Designing a nanobody against an anti-sigma factor antagonist

A serine at the start of a helix marks this site on an anti-sigma factor antagonist from a Bacteroidota bacterium, and beside it lies a largely hydrophobic surface. Every structure and binding effect here is computed, not measured.

Target: MSFNPDLNMTYSQEQHGKVLVFRLEGSLMGDTTQQQFKETLLRLLDAGQKNFILDMSAVRNVNSSGLGSLITLFSRTRSAGGEFILAALPANVRNLLHITRLDTVFTIKESVAEALQSVQ

Starting nanobody: EVQLAESGGGLVEPGGSLRLSCAASGRTSDILRTGWGRQAPGKQRELVATIYIVGLTVYVDSVKGRFTISRDNAKNTVYLQMNSLKPEDTAVYYCNAFEIDSSGNASDSWGQGTQVTVSS

The predicted pose of the binder on its target:
Amino acid sequence: MSFNPDLNMTYSQEQHGKVLVFRLEGSLMGDTTQQQFKETLLRLLDAGQKNFILDMSAVRNVNSSGLGSLITLFSRTRSAGGEFILAALPANVRNLLHITRLDTVFTIKESVAEALQSVQ
Amino acid sequence: EVQLAESGGGLVEPGGSLRLSCAASGRTSDILRTGWGRQAPGKQRELVATIYIVGLTVYVDSVKGRFTISRDNAKNTVYLQMNSLKPEDTAVYYCNAFEIDSSGNASDSWGQGTQVTVSS
């Protein structure tokens, strides 16, 4: 296991049919690790991947820059005709989306399973 | 902390136009969104137009097509162009900024307000 001092956010991915599920861990602060994640998704979108689910269950914290990255991914995915779904939000993140009014912008599901049903 | 200064309010006839400006100063790096709320006599304050740091705009139905929010990042200034004004648009208009810092702490800032009166 290699050491990486920039690991504020890590992720894993799993393909479910036409849907790619990313499990996020840590904090979404718009730092280098989240920037790399954003670029990875944008490359996948450019290569034809249309449907993404972000499992947010292990996300601890989010700031303005982190949310900005999610808005960009949402907008680009929807512009390409795909779906971008946030799933399993921890309570603090759910509250932040509510008070920022981003809960009316993002597609949010209570679980990954629910999100998968909505796009398959 | 962000400081907000509104200008551009006034008296206008129905069908007229006004442009509101909101200059942000102080620490602006944590701003997620800026926007405009309004409060008419006897009513609760409502956000009517918002713009997020990546350019996403959101409007309430009653102003869609008539109001346009925009931002000049070089001046840290947000504008609300209000066209086709109606008497029911009469209100004190408040600039708003919402921030989420690097620790995930949210804060909500409001300006002092500028009066808009639509009357013949």
């Amino acid at each position: 296991m290699s050491f990486n001092p920039d690991l504020n956010m890590t992720y894993s991915q799993e393909q479910h049919g036409k849907v790619l599920v990313f499990r996020l861990e840590g904090s979404l602060m718009g730092d280098t690790t989240q920037q790399q994640f954003k670029e990875t998704l944008l490359r996948l979108l450019d290569a034809g991947q249309k449907n993404f689910i972000l499992d947010m269950s292990a996300v601890r914290n989010v700031n303005s820059s982190g949310l900005g990255s999610l808005i960009t991914l949402f907008s680009r995915t929807r512009s390409a005709g795909g779906e971008f779904i946030l799933a399993a939000l921890p309570a603090n993140v759910r509250n932040l989306l509510h008070i920022t009014r981003l809960d009316t912008v993002f597609t949010i599901k209570e679980s990954v399973a629910e999100a998968l049903q909505s796009v398959q | 902390e962000v400081q907000l200064a509104e200008s551009g309010g006034g008296l206008v006839e129905p069908g007229g136009s006004l442009r509101l400006s909101c200059a942000a100063s102080g620490r602006t790096s944590d701003i997620l969104r800026t926007g405009w709320g309004r409060q008419a006599p006897g009513k609760q304050r409502e956000l009517v137009a918002t713009i997020y740091i990546v350019g996403l705009t959101v409007y309430v139905d009653s102003v869609k097509g008539r109001f346009t929010i925009s931002r000049d990042n070089a001046k840290n200034t947000v504008y609300l162009q209000m066209n086709s004004l109606k008497p029911e648009d009469t209100a004190v208009y408040y600039c708003n900024a919402f921030e989420i810092d690097s620790s995930g702490n949210a804060s909500d800032s409001w300006g002092q307000g500028t009066q808009v009166t639509v009357s013949s």

Numbering is sequential along each chain, with no antibody scheme. The starting binder meets the target's Ser64 with the backbones of Asp30, Leu32 and Ile100. Each round makes substitutions in the template, the best binder so far, and is compared with it.

Round 1. Problem: What does L56N do in CDR2? Solution: It is predicted to diminish binding sharply. The binder's Leu56 rests on the target's Ile71 and Val105, and with asparagine no reliable pose emerges. A polar amide probably suits these hydrocarbon side chains poorly.

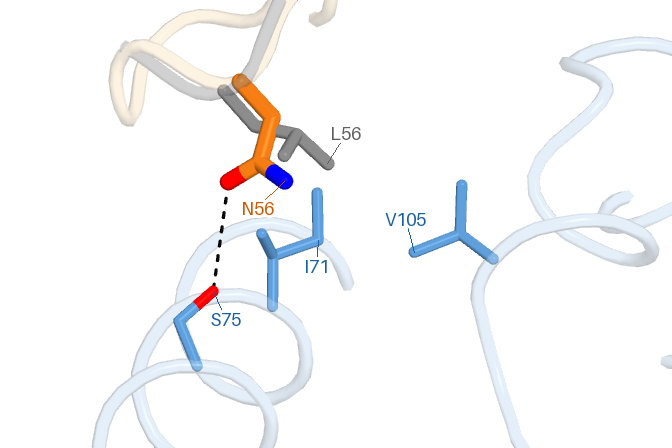
L56N near the target's Ile71, Ser75 and Val105, with the old side chain gray, the new one orange and target residues blue. Dashes in these pictures mark polar contacts in a single prediction; only those that persist from model to model count as bonds in the text.

Round 2. Problem: How does D30N/Y52S/G104Y fare? Solution: It is far inferior by the score, and its placement is uncertain. The binder's Tyr52 covers the target's Ile71 and Leu102 and hydrogen-bonds to the backbone of Thr100, a reach serine lacks. The changes at binder Asp30, beside target Ser64, and Gly104, at the interface's edge, may also contribute.

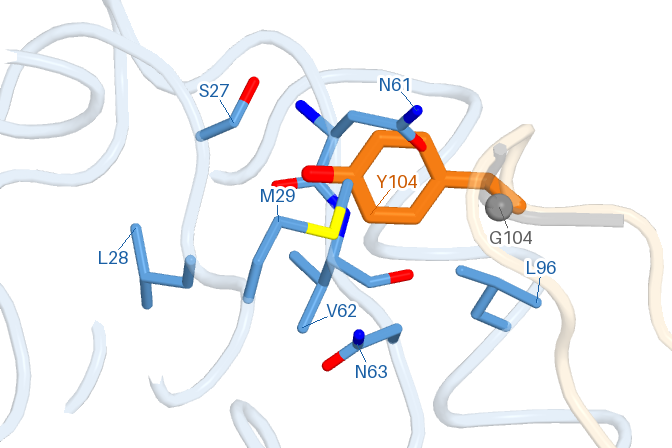
G104Y, overlaid on the template's pose, near the target's Met29, Asn61 and Val62.

Round 3. Problem: What follows from I53N in CDR2? Solution: It is predicted to boost binding greatly and becomes the template. The binder's Ile53 lies against the target's Gly68, whereas Asn53 hydrogen-bonds to the backbone of the target's Ser64. An amide can donate to an exposed carbonyl, which likely explains the gain.

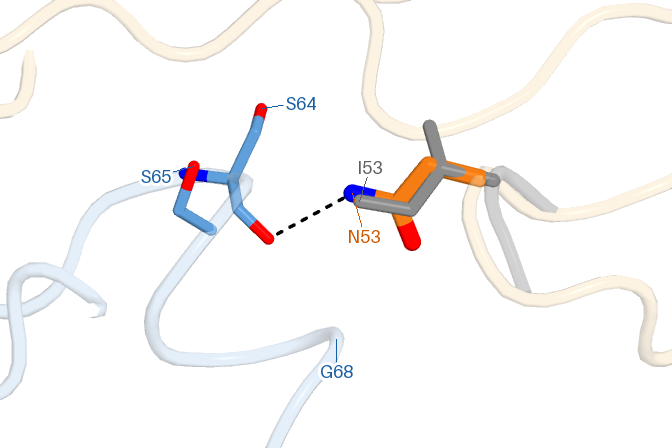
I53N with the target's Ser64, Ser65 and Gly68.

Round 4. Problem: What about L32Y/S103L/G104H? Solution: The trio is predicted to be very harmful, leaving no dependable pose. The binder's Leu32 fits against the target's Ser64, Leu67 and Thr100, where tyrosine may be too bulky. Binder Ser103, whose backbone bonds to target Asn61, and Gly104 also grow, so the cause remains open.

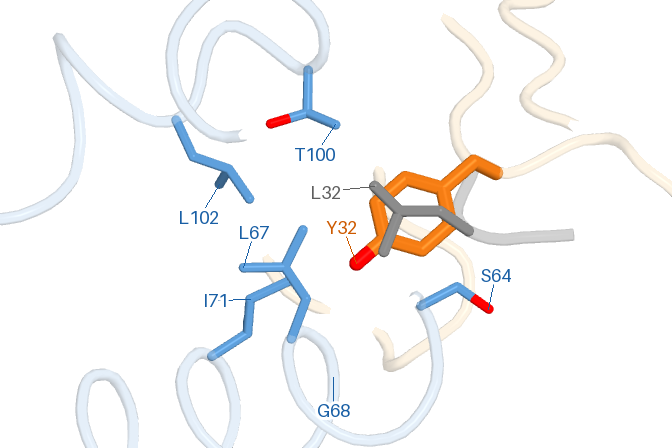
L32Y with the target's Ser64, Leu67 and Thr100.

Round 5. Problem: How does CDR3 respond to I100P/D101G? Solution: Predicted binding falls steeply. Pro100 still touches the target's Ser64 but loses Ile100's backbone hydrogen bonds to it, plausibly because proline has no amide hydrogen. The binder's Leu32 loses its bond to that serine too, and Gly101 gives up a faint contact with target Asn63.

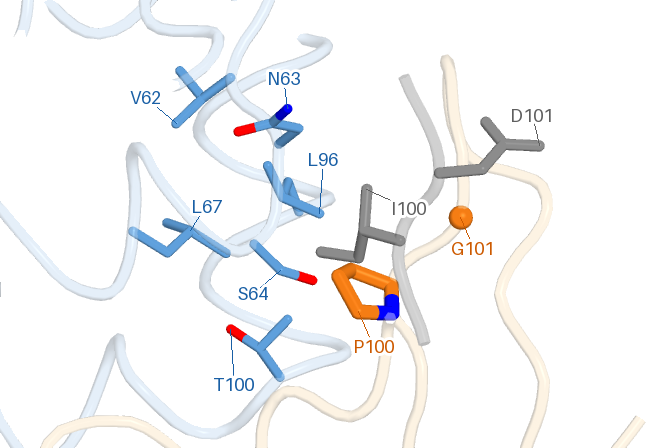
I100P/D101G with the target's Asn63, Ser64 and Leu96.

Round 6. Problem: Where does R33Y/N53D/S103P lead? Solution: The variant is far inferior by the score and cannot be placed reliably. Aspartate cannot donate the hydrogen bond that binder Asn53 seems to offer the target's Ser64 backbone. Binder Arg33 and Ser103 also bond to the target, at Thr100 and Asn61, so any of the changes could matter.

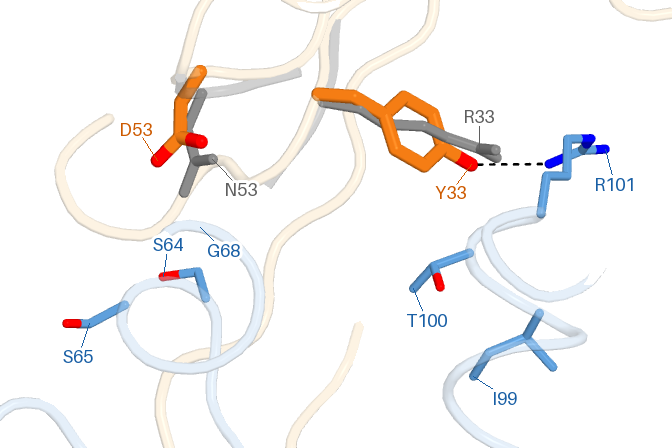
R33Y/N53D with the target's Ser64, Thr100 and Arg101.

Round 7. Problem: What is the effect of D30S/F98I/I100Y? Solution: It is predicted to diminish binding severely. The binder's Tyr100 bonds to the backbone of target Val62, Ile98 shifts from target Ile99 toward Arg101, and binder Asp108 gains a salt bridge with that arginine. Yet binder positions 30, 32, 53 and 100 all lose hydrogen bonds to the target's Ser64, which apparently outweighs the new contacts.

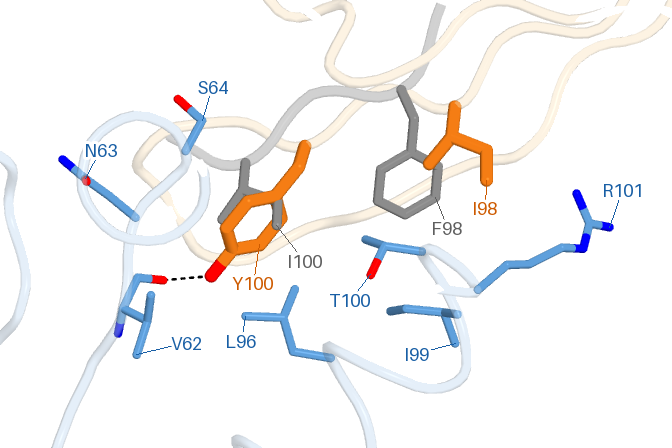
I100Y/F98I with the target's Val62, Ser64, Ile99 and Arg101.

Round 8. Problem: How does R33F/Y52F/V54T compare? Solution: It is plainly inferior by the score. Packing persists: binder Phe33 on target Thr100, Phe52 on Ile71 and Leu102, and Thr54 on Gly68 and Ile71. Neither phenylalanine, however, can keep its predecessor's hydrogen bond to the target's Thr100 backbone, a possible reason for the decline.

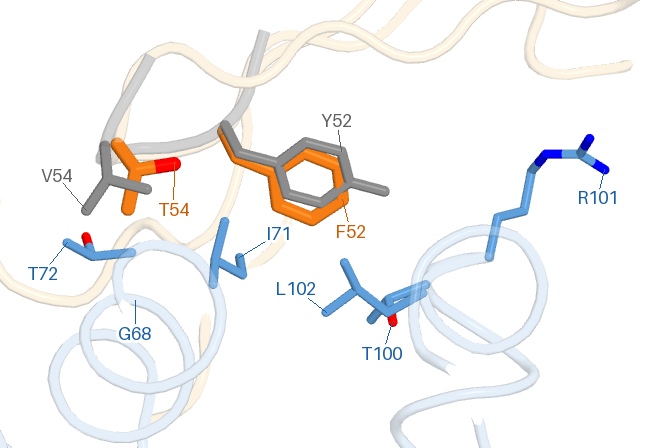
Y52F/V54T with the target's Gly68, Ile71, Thr100 and Leu102.

Round 9. Problem: What comes of R33F/V58L? Solution: The pair is predicted to be helpful and joins the template. Binder Phe33 keeps the packing on target Thr100 and removes a positive charge near target Arg101, while the longer Leu58 settles on target Val105, which valine only grazes. Either could be responsible. Since position 33 can spare its hydrogen bond here, suspicion for round 8 shifts toward Y52F.

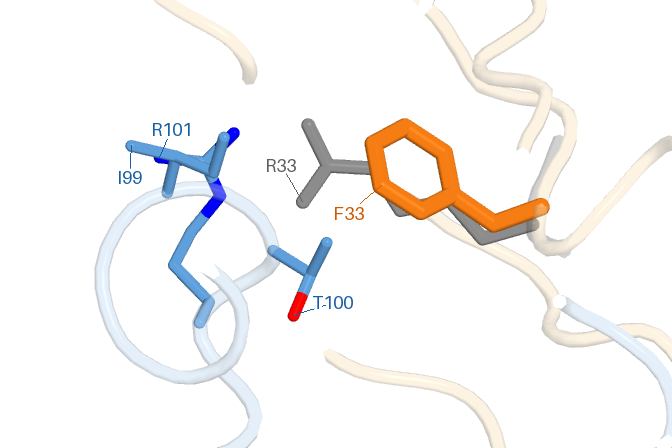
R33F with the target's Ile99, Thr100 and Arg101.

Round 10. Problem: What does I100V/S102D/G104N do in CDR3? Solution: It is predicted to be very harmful, and no trustworthy pose remains. The binder's Ile100 lies against the target's Asn63, Ser64 and Leu96, a space valine may underfill. Binder Ser102 and Gly104 only skim the loops around target Met29, but their replacements could alter CDR3's shape.

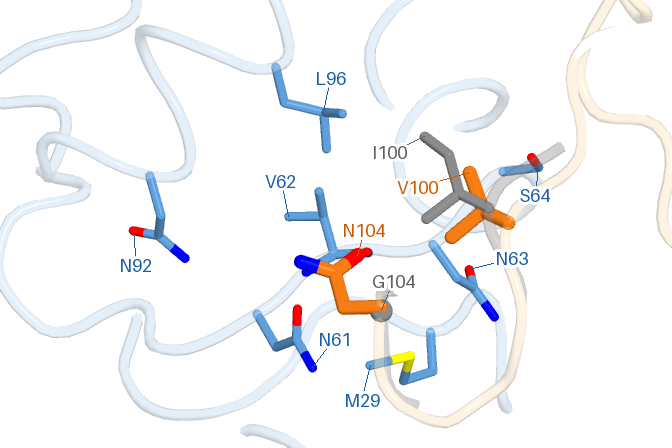
I100V/G104N, overlaid on the template's pose, near the target's Asn61, Ser64 and Leu96.

Round 11. Problem: And A106Y, also in CDR3? Solution: By the score it is far inferior, with no settled placement. The binder's Ala106 just brushes the target's Leu96. That slight contact does not explain why tyrosine fares so poorly in this template.

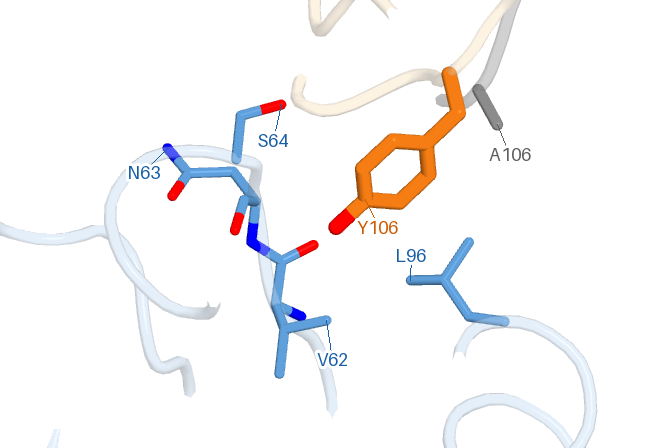
A106Y, overlaid on the template's pose, near the target's Val62, Asn63 and Leu96.

Round 12. Problem: What happens with L32V/Y52F/I100V? Solution: These substitutions are predicted to diminish binding drastically, and the pose becomes uncertain. Binder positions 32 and 100 both shrink beside the target's Ser64, and position 52 loses the hydroxyl that presumably bonds to target Thr100. Individually conservative trims may add up.

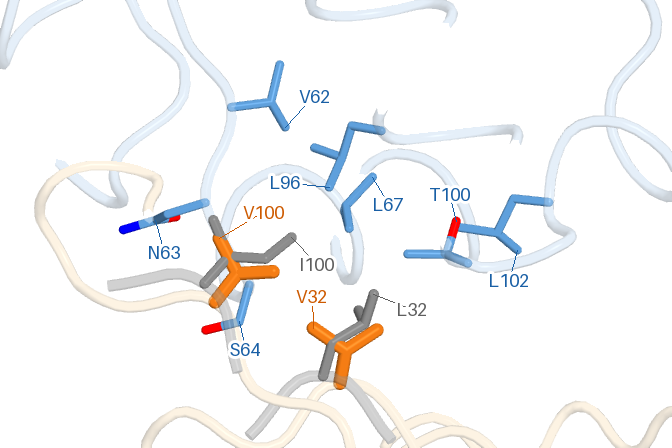
I100V/L32V with the target's Ser64, Leu67 and Leu96.

Round 13. Problem: How does D30Y/F98Y perform? Solution: It is predicted to be highly harmful and yields no convincing pose. The binder's Asp30 bonds through its backbone to target Ser64, and Phe98 covers target Ile99 and Thr100. A large ring at the first position or a buried hydroxyl at the second might disturb the fit.

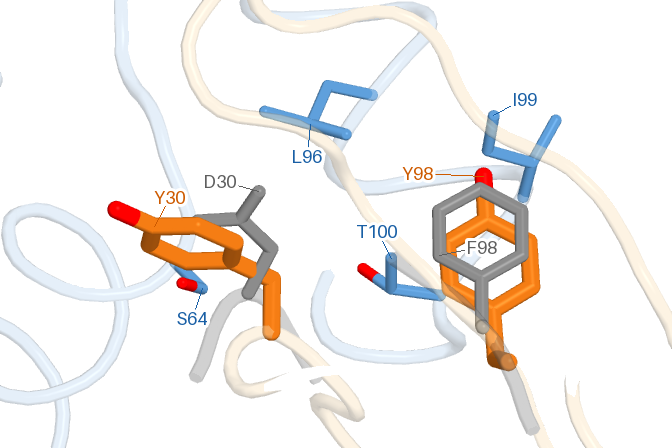
F98Y/D30Y with the target's Ser64, Ile99 and Thr100.

Round 14. Problem: What of Y52R/I100E/S102D? Solution: Predicted binding drops sharply, and the binder finds no clear position. Its Tyr52 shields the target's Ile71 and Leu102, and its Ile100 shields Leu96. Charged replacements are probably costly to bury there, though the effect of Asp102 at the binder's edge cannot be separated.

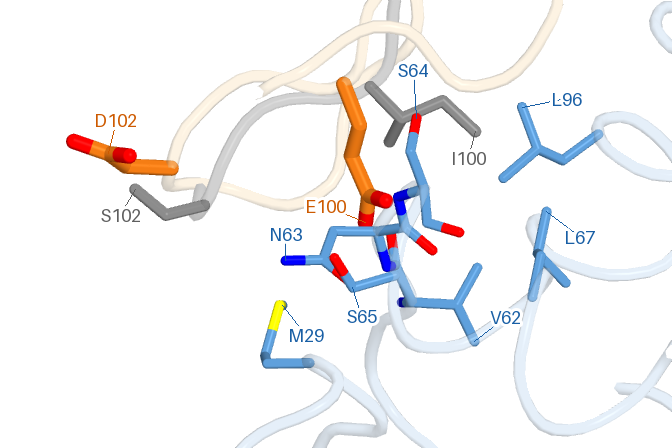
I100E/S102D, overlaid on the template's pose, near the target's Met29, Asn63 and Ser64.

Round 15. Problem: What results from Y52F/N53D/L58K? Solution: The design is far inferior by the score. Binder Phe52 and Asp53 lose the hydrogen bonds to the target's Thr100 and Ser64 backbones. Lys58 trades packing on target Val105 for a bond to Thr104, and binder Leu56 lifts off target Ile71 and Val105. One new bond seems poor compensation for a loosened CDR2.

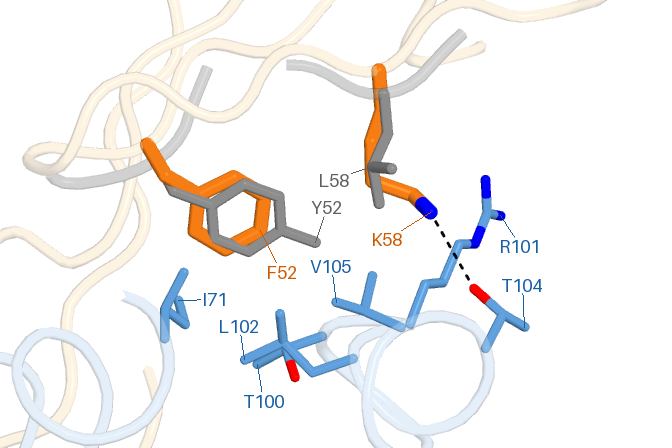
Y52F/L58K with the target's Ile71, Thr100, Thr104 and Val105.

Round 16. Problem: How does V54T/A106Y/D108S turn out? Solution: It is predicted to boost binding and becomes the template. Binder Thr54 keeps valine's contacts with target Gly68 and Ile71, and Tyr106 now lies on target Leu96 and Ile99. Binder position 108 has no lasting contact before or after. Because A106Y alone is predicted to be very harmful, its value appears to depend on its companions, in a way the contacts do not reveal.

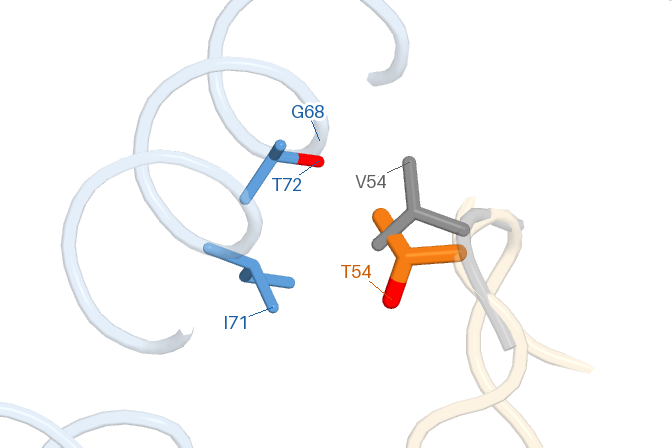
V54T with the target's Gly68, Ile71 and Thr72.

Round 17. Problem: What does L56V/I100Q bring? Solution: The pair is predicted to be very harmful, with no reliable pose. Valine shortens the binder's reach toward target Ile71 and Val105, and glutamine puts a polar group where binder Ile100 meets target Leu96. Either may weaken the hydrophobic fit.

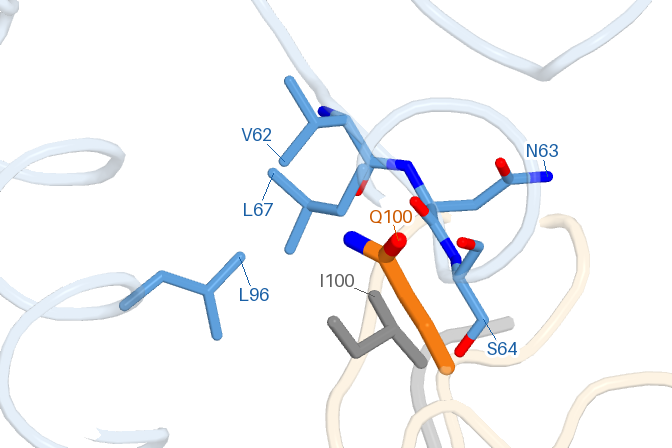
I100Q, overlaid on the template's pose, near the target's Asn63, Ser64 and Leu96.

The best design is the round 16 template, carrying R33F/I53N/V54T/V58L/A106Y/D108S. It is far superior to the start by the score, and its interface is modelled with confidence.

Final nanobody: EVQLAESGGGLVEPGGSLRLSCAASGRTSDILFTGWGRQAPGKQRELVATIYNTGLTLYVDSVKGRFTISRDNAKNTVYLQMNSLKPEDTAVYYCNAFEIDSSGNYSSSWGQGTQVTVSS

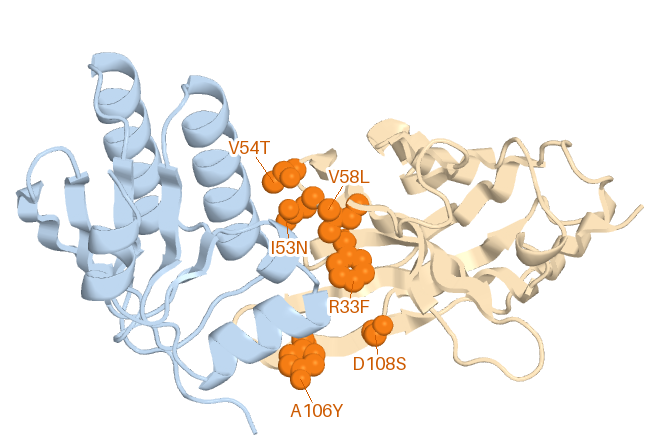
The whole final complex, with the target pale blue, the binder pale orange and side chains that differ from the start as orange spheres.

What does this target want? The predictions favor hydrogen bonds around its Ser64, from the backbones of binder Asp30, Leu32 and Ile100 and from an amide at position 53. They also favor a covered hydrophobic surface: binder Tyr52 on target Ile71 and Leu102, with its bond to Thr100; leucines at 56 and 58 on target Val105; and phenylalanines at 33 and 98 on target Thr100. Binder Tyr106 suits target Leu96 and Ile99, but only as tested alongside Thr54 and Ser108. In the framework, Leu47 and Thr50 meet the target's Arg101.

The predictions argue against a polar residue at binder position 56. With less certainty, since these changes come in groups, they also disfavor replacing Leu32, Tyr52 or Ile100, placing aspartate at 53, and enlarging Gly104.